A nanobody against Asgard group elongation factor 1-beta

The starting design was a nanobody that sat against loops of its target, elongation factor 1-beta from the Asgard group, using framework residues as well as all three CDRs.

Target sequence: MGEVLLVYEIRPETPEVTPKRLEELVRSKLPENVQMQDNPEEKPLFFGLVGIIGQFIIPEEDGAQDNLEDILNSIEEVSSIQMTFVTRL

Starting nanobody: EVQLVESGGGLVQPGRSLTLSCAASGFIFSKDLMGWYRQAPGKQRELVAAISDSYIGYADSVKGRFTISRDNAKNSIYLQMNSLRPEDTALYYCAAEVSRKYYGGEYWGQGTQVTVSS

Backbone model:
């Protein structure tokens, strides 16, 4: 099996971080072996925050999911992430 | 477990001031958003103000009159309400958004009543 689909709800730190900006920041940090689907869905949250539902395709390798999560959590404008779905491709 | 306790509500005349306090207990970091919502009779609950270590924001209807602040040492937030108007009459709720890898959530206090009437 070669690849895994992971779906994360990605929450911004402040309402000033737009969903489009959040997507741009995420894409700028992804390694070449991680694909993020286009046009992530927006999700209204508490305090007027708007998150995105990011869908990622990664290699089925030890540590690949943890590495993706580390990258996402490293983004200053991201307050938290939560995986909502995972499946082998 | 997060608990939020509001205080400081009461009956005041228009044009006067009031300070609301919210003490938080449990697992809240300075990066988490805390703030105030209010609900007037027959209306939906609305955001009033929010604060974190990187953000302060206000509803348009209260800008210039209300000031939110946070004391991280006491794990508390405050809402200074100046130039109060009858339309500020509402039940004021403290709220927090706590996000963690394993758990997170939206937390509410019980509310403190503010009534502005002559």
């Amino acid at each position: 099996m070669g690849e895994v689909l992971l779906v994360y709800e990605i929450r911004p730190e402040t309402p000033e971080v737009t969903p489009k900006r959040l997507e741009e920041l995420v894409r700028s940090k992804l390694p070449e072996n991680v694909q993020m689907q286009d046009n992530p869905e927006e999700k209204p949250l508490f305090f007027g925050l708007v998150g995105i539902i990011g869908q990622f395709i990664i290699p089925e390798e030890d540590g690949a999911q943890d590495n993706l999560e580390d990258i996402l959590n490293s983004i200053e404008e991201v307050s938290s992430i939560q995986m909502t779905f995972v499946t082998r491709l | 477990e997060v608990q939020l306790v509001e205080s400081g509500g009461g009956l005041v005349q228009p044009g006067r001031s009031l300070t609301l306090s919210c003490a938080a207990s449990g697992f809240i970091f300075s990066k988490d958003l805390m703030g105030w919502y209010r609900q007037a009779p027959g209306k939906q609950r609305e955001l009033v103000a929010a604060i974190s270590d990187s953000y302060i924001g206000y509803a348009d209807s209260v800008k210039g009159r209300f000031t939110i602040s946070r004391d991280n040492a006491k794990n508390s937030i405050y809402l200074q309400m100046n130039s109060l108007r009858p339309e500020d009459t509402a039940l004021y709720y403290c709220a927090a958004e706590v996000s963690r890898k394993y758990y997170g959530g939206e937390y509410w206090g019980q509310g403190t009543q503010v009534t502005v009437s002559s």

All structures and binding effects here were model predictions, and experiments might show something different. Numbering runs sequentially along each chain, without an antibody scheme.

At the centre lay target Phe46 and Phe47. Binder Tyr37, Ala95 and Glu97 touched both, and Tyr37 also hydrogen-bonded to the Phe47 backbone. Binder Leu33, Leu47 and Ala50 gathered around Phe47, while binder Glu106 and Trp108 met Phe46. Elsewhere, binder Tyr55 covered target Thr14, Pro15 and Glu16. Each variant was built on, and compared with, the best design so far, called the template.

1. E97L+K101L+G104A scored above the starting design. In CDR3, Leu97 gave up a salt bridge to target Arg11 but still touched both phenylalanines, which plausibly suited a hydrophobic neighbour. Leu101 lost a salt bridge to target Glu69, and position 104 had no steady contact before or after. Binder Arg100 gained a salt bridge to target Glu13, while binder Ser99 lost its hydrogen bond to target Ser80. No single change could be credited, and all three entered the template.

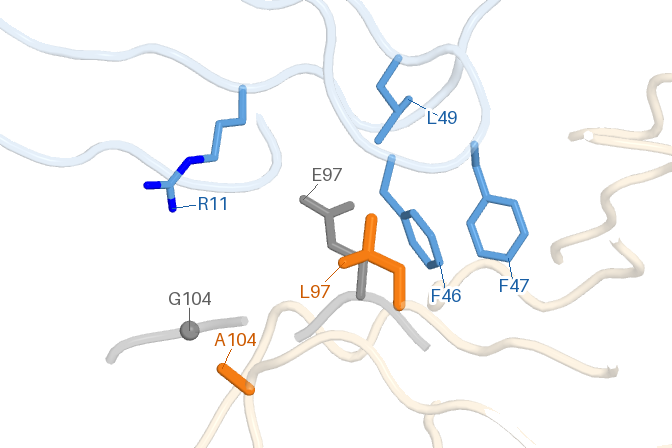
E97L and G104A near target Arg11, Phe46 and Phe47, with old side chains gray, new ones orange and target residues blue. In every panel, a dashed line is a polar contact in that particular model; the text follows the consensus of the predictions, so the two can differ.

2. L33G+G35P+R100H ranked far worse than the template. In CDR1, Leu33 had rested against target Phe47 and Leu49, and glycine removed that side chain. Proline may have strained the backbone, and histidine was unlikely to keep the Glu13 salt bridge. The variant could not be placed reliably on the target, so these reasons were inferences from the template.

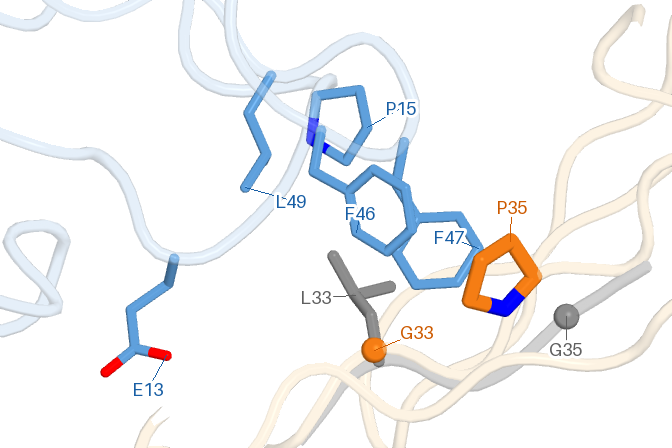
L33G and G35P, overlaid on the template pose near target Phe47 and Leu49.

3. A95M+L97M+E106I was predicted to weaken binding greatly. All three CDR3 positions had touched target Phe46, and no dependable pose remained. Extra hydrophobicity was not enough, perhaps because methionine overfilled the space that alanine had occupied.

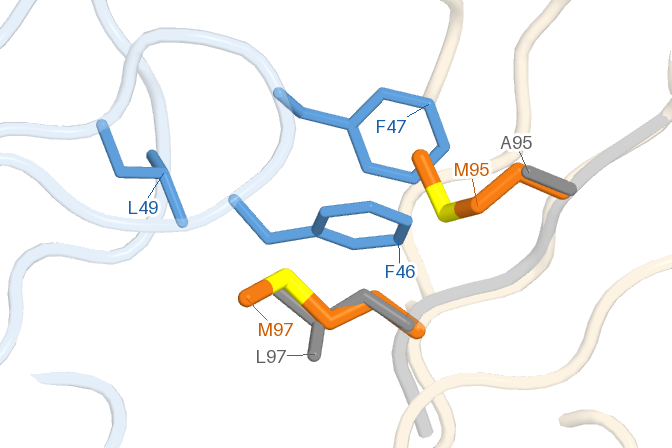
L97M and A95M on the template pose, beside target Phe46 and Phe47.

4. The calculation strongly disfavored A50W+Y55L+L97I. In CDR2, Ala50 had sat against target Phe47, where tryptophan may not have fitted, and leucine removed the ring covering target Pro15. With the pose uncertain, the effect of branching at 97 stayed unclear.

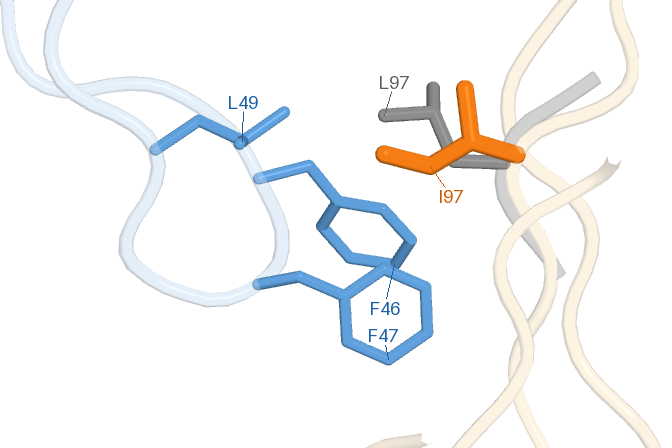
L97I on the template pose, beside target Phe46, Phe47 and Leu49.

5. G35A+S54G+E106K scored far below the template. Gly35 had only grazed target Phe47, and Ser54 target Thr14, whereas Glu106 had leaned on Phe46. Crowding at 35 or charge reversal at 106 could have been responsible, but no reliable pose distinguished them.

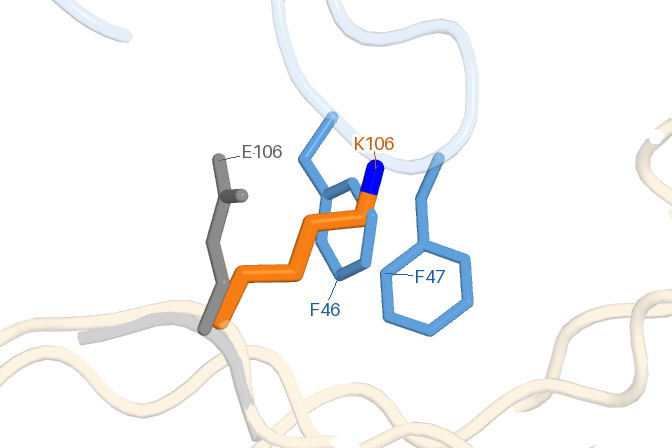
E106K on the template pose, near target Phe46 and Phe47.

6. L33I+L97G+S99I was predicted to destabilize the complex. Glycine removed the leucine that had touched both phenylalanines, and isoleucine reshaped position 33 beside target Leu49. Ser99 had merely brushed target Ser79. Lost packing seemed a likely cause, though the new contacts were uncertain.

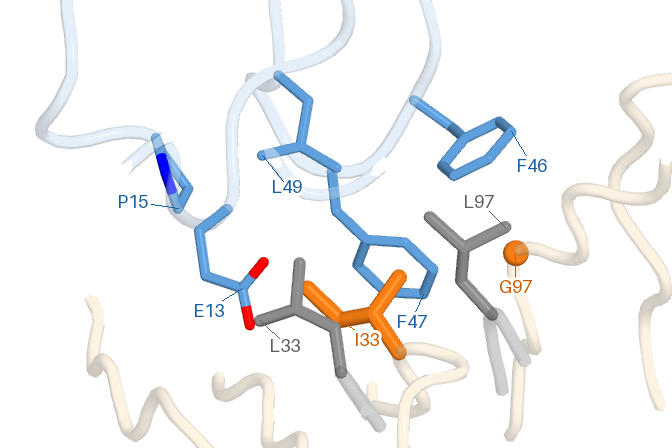
L33I and L97G with target Phe46, Phe47 and Leu49.

7. S54R+Y55L+R100K ranked worse. Positive side chains might have suited the target loop carrying Glu13 and Glu16, yet no convincing pose emerged. Leucine probably could not replace the broad face of Tyr55, and lysine may have reached Glu13 less well than arginine.

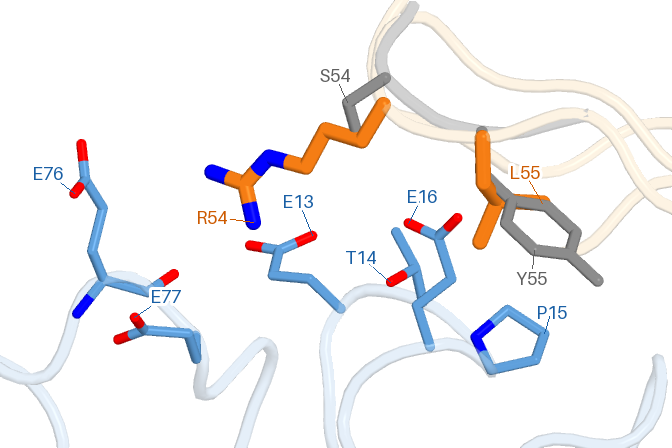
Y55L and S54R on the template pose, near target Glu13, Thr14, Pro15 and Glu16.

8. M34L+Y55K+A96I was heavily disfavored by the calculation. Met34 and Ala96 had made only glancing contact with target Phe47, so their replacements may have disturbed the nanobody's own packing. Lys55 offered a charge for target Glu16 at the cost of the ring, but the pose was too uncertain to show any pairing.

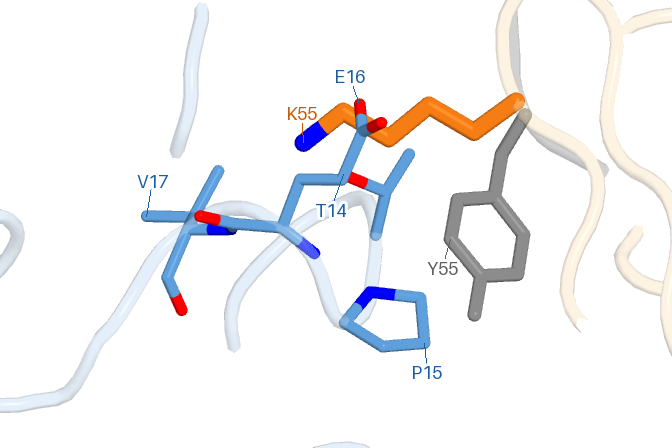
Y55K on the template pose, beside target Thr14, Pro15 and Glu16.

9. For A50Q+Y55I+A96Y, the prediction was much weaker binding. Two alanines near target Phe47 became far larger, and position 55 again lost its ring. The binder had no clear placement, possibly because the site for Phe47 was crowded.

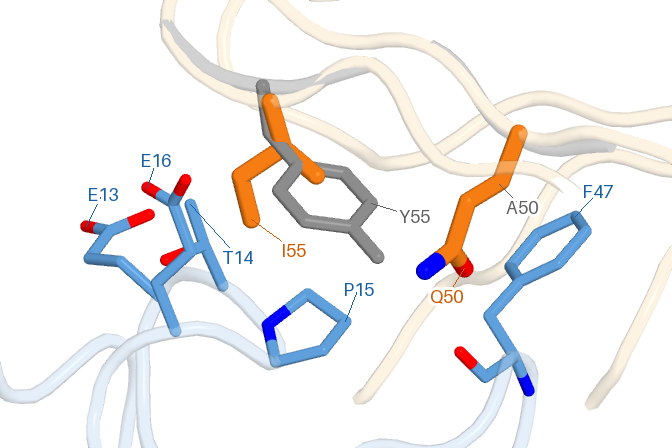
Y55I and A50Q on the template pose, near target Pro15 and Phe47.

10. L33I+A95S+R100G ranked far worse. Serine put a hydroxyl where Ala95 had met both phenylalanines, and glycine removed the partner of target Glu13. No pose was trustworthy, but polarity beside the rings and a looser CDR3 were both plausible costs.

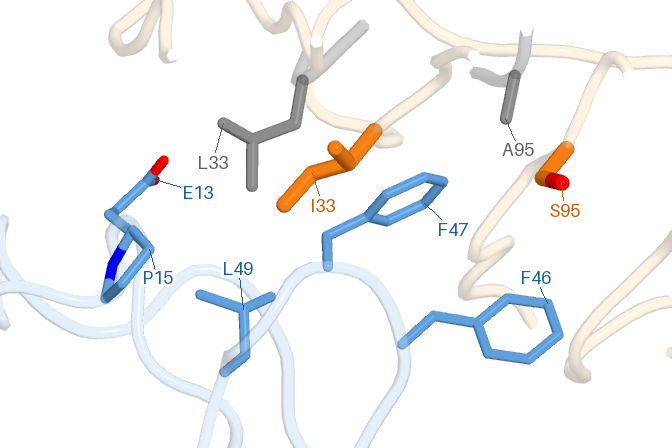
L33I and A95S with target Phe46, Phe47 and Leu49.

11. K31Y+S52Y+E106W was predicted to destabilize the complex severely. Lys31 and Ser52 had lightly touched target Glu13 and Thr14, respectively, and Glu106 had flanked Phe46. Three new aromatic side chains gave no settled pose, perhaps because these edges lacked room.

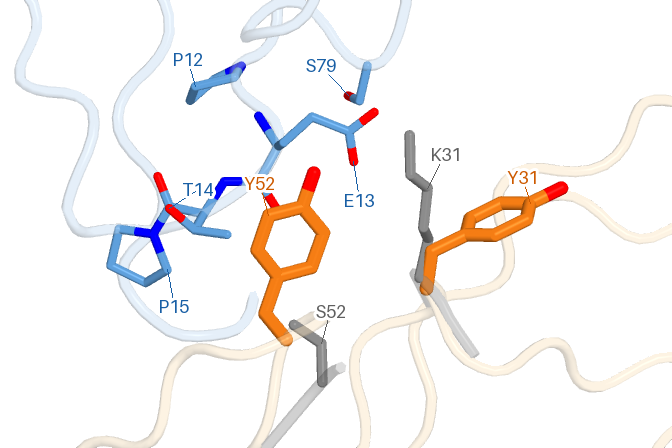
S52Y and K31Y on the template pose, near target Glu13, Thr14 and Pro15.

12. K31E+S54Y+L97I scored far below the template. Glu31 may have been repelled by target Glu13, while Tyr54 added bulk near Thr14 and Ile97 altered the shape facing the phenylalanines. The new contacts could not be established.

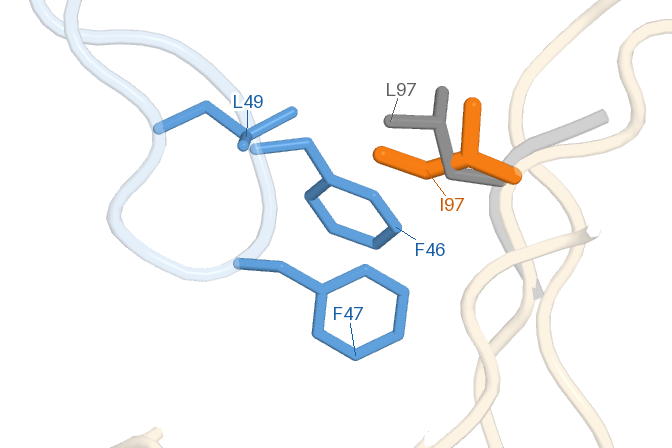
L97I overlaid on the template pose, with target Phe46 and Phe47.

13. The calculation strongly disfavored G35S+A96G+E106R. All three positions had bordered the target's phenylalanine pair, and the pose became uncertain. As in variant 5, a larger residue at 35 came with a positive charge at 106, so their effects remained entangled.

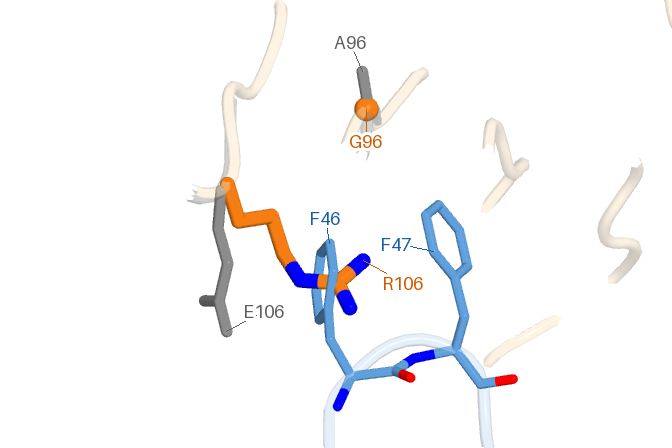
E106R and A96G on the template pose, beside target Phe46 and Phe47.

14. G35I+A95Y+R100N was predicted to weaken binding sharply. Small Gly35 and Ala95 had probably left a hollow for target Phe47 that isoleucine and tyrosine would fill. Asparagine also lacked the charge to pair with Glu13, and no reliable pose was found.

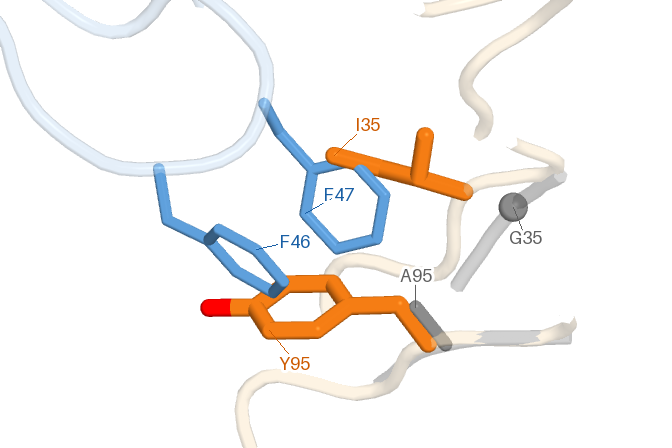
A95Y and G35I on the template pose, beside target Phe46 and Phe47.

15. L33I+L97G+A104G ranked worse. Ala104 had made no steady contact, whereas both leucines had touched target Phe47. The pose was again uncertain, and the resemblance to variant 6 pointed to the two shared changes without separating them.

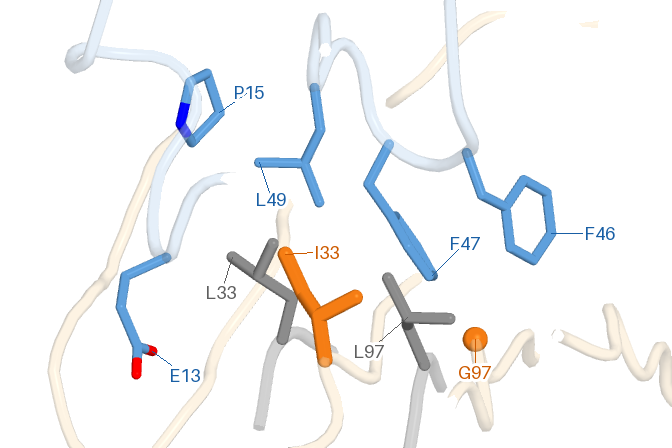
L33I and L97G near target Phe46, Phe47 and Leu49.

16. G35E+Y55D+R100Y scored far below the template. Judged from the old pose, since no new one was dependable, it put one acid beside hydrophobic target Phe47 and another near Glu16, while removing the arginine paired with Glu13.

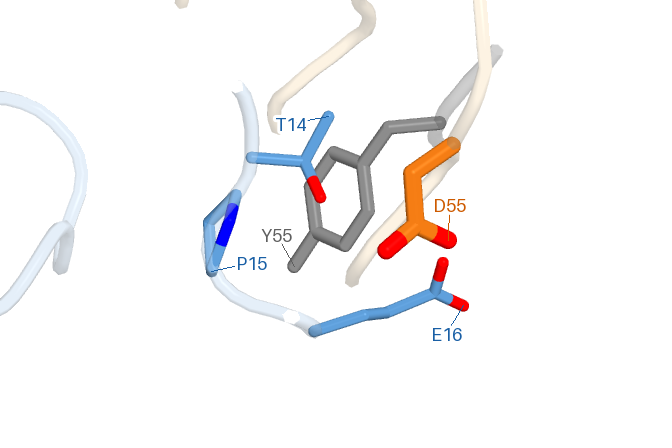
Y55D on the template pose, beside target Thr14, Pro15 and Glu16.

17. F29S+L33I+S54T was disfavored by the calculation. Phe29 had no steady target contact and Ser54 very little, which cast suspicion on reshaping Leu33 against target Phe47 and Leu49. An uncertain pose left that unconfirmed.

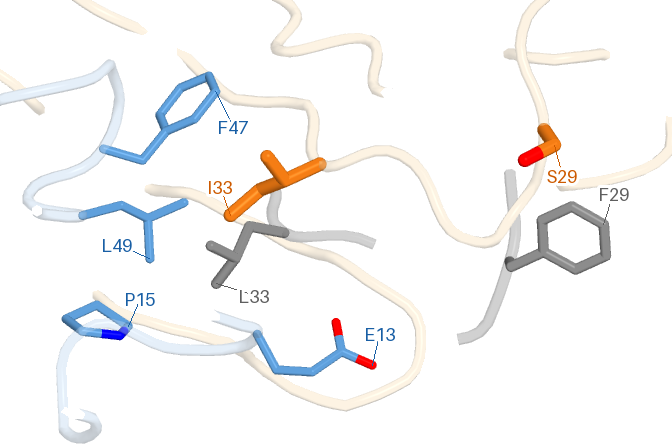
L33I and F29S with target Glu13, Pro15, Phe47 and Leu49.

18. F29S+D53S+L101K scored far above the template. Unlike Leu101, the restored lysine lay against target Asn73 and formed a backbone-to-backbone hydrogen bond with target Ile81, in a strand. Binder Tyr102 now met target Glu69 and Ile81 and hydrogen-bonded to Asn73, while Arg100 lost its Glu13 salt bridge. Positions 29 and 53 had no steady contacts before or after. Lys101 had bound differently in the starting design, so lysine alone probably did not explain the new arrangement. All three changes were kept.

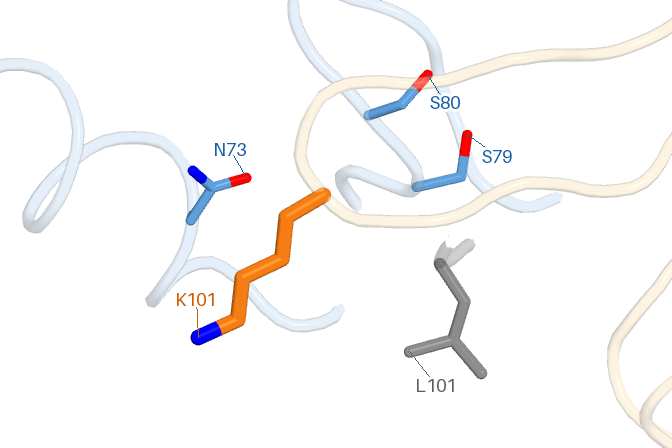
L101K near target Asn73, Ser79 and Ser80, with the old binder laid onto the new pose.

Variant 18 was the best overall and ranked far better than the start, with a confidently predicted interface. Its net changes were F29S+D53S+E97L+G104A.

Final nanobody: EVQLVESGGGLVQPGRSLTLSCAASGFISSKDLMGWYRQAPGKQRELVAAISSSYIGYADSVKGRFTISRDNAKNSIYLQMNSLRPEDTALYYCAALVSRKYYAGEYWGQGTQVTVSS

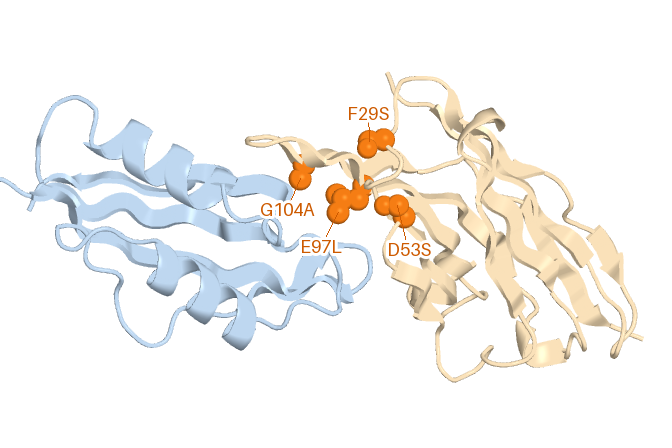
The final complex, with the target pale blue, the binder pale orange and side chains differing from the start as orange spheres.

The predictions favored a binder that enclosed target Phe46 and Phe47, using aromatic Tyr37 and Trp108, leucines at 33, 47 and 97, small residues at 35, 50 and 95, and Glu106 at the rim. On the target's acidic loop, they favored the binder's Tyr55 ring over Pro15 and a positive partner for Glu13, finally Lys31. In CDR3, they favored Lys101 and Tyr102 against target Asn73 and Ile81, with small Ser99 and Ala104 against target Ser79 and Arg11, respectively.

Because changes always came in threes, the warnings were tentative. The predictions argued against adding bulk or polarity around the phenylalanines, reshaping Leu33 or Leu97, replacing Tyr55 or Glu106, and placing acids opposite target Glu13 and Glu16.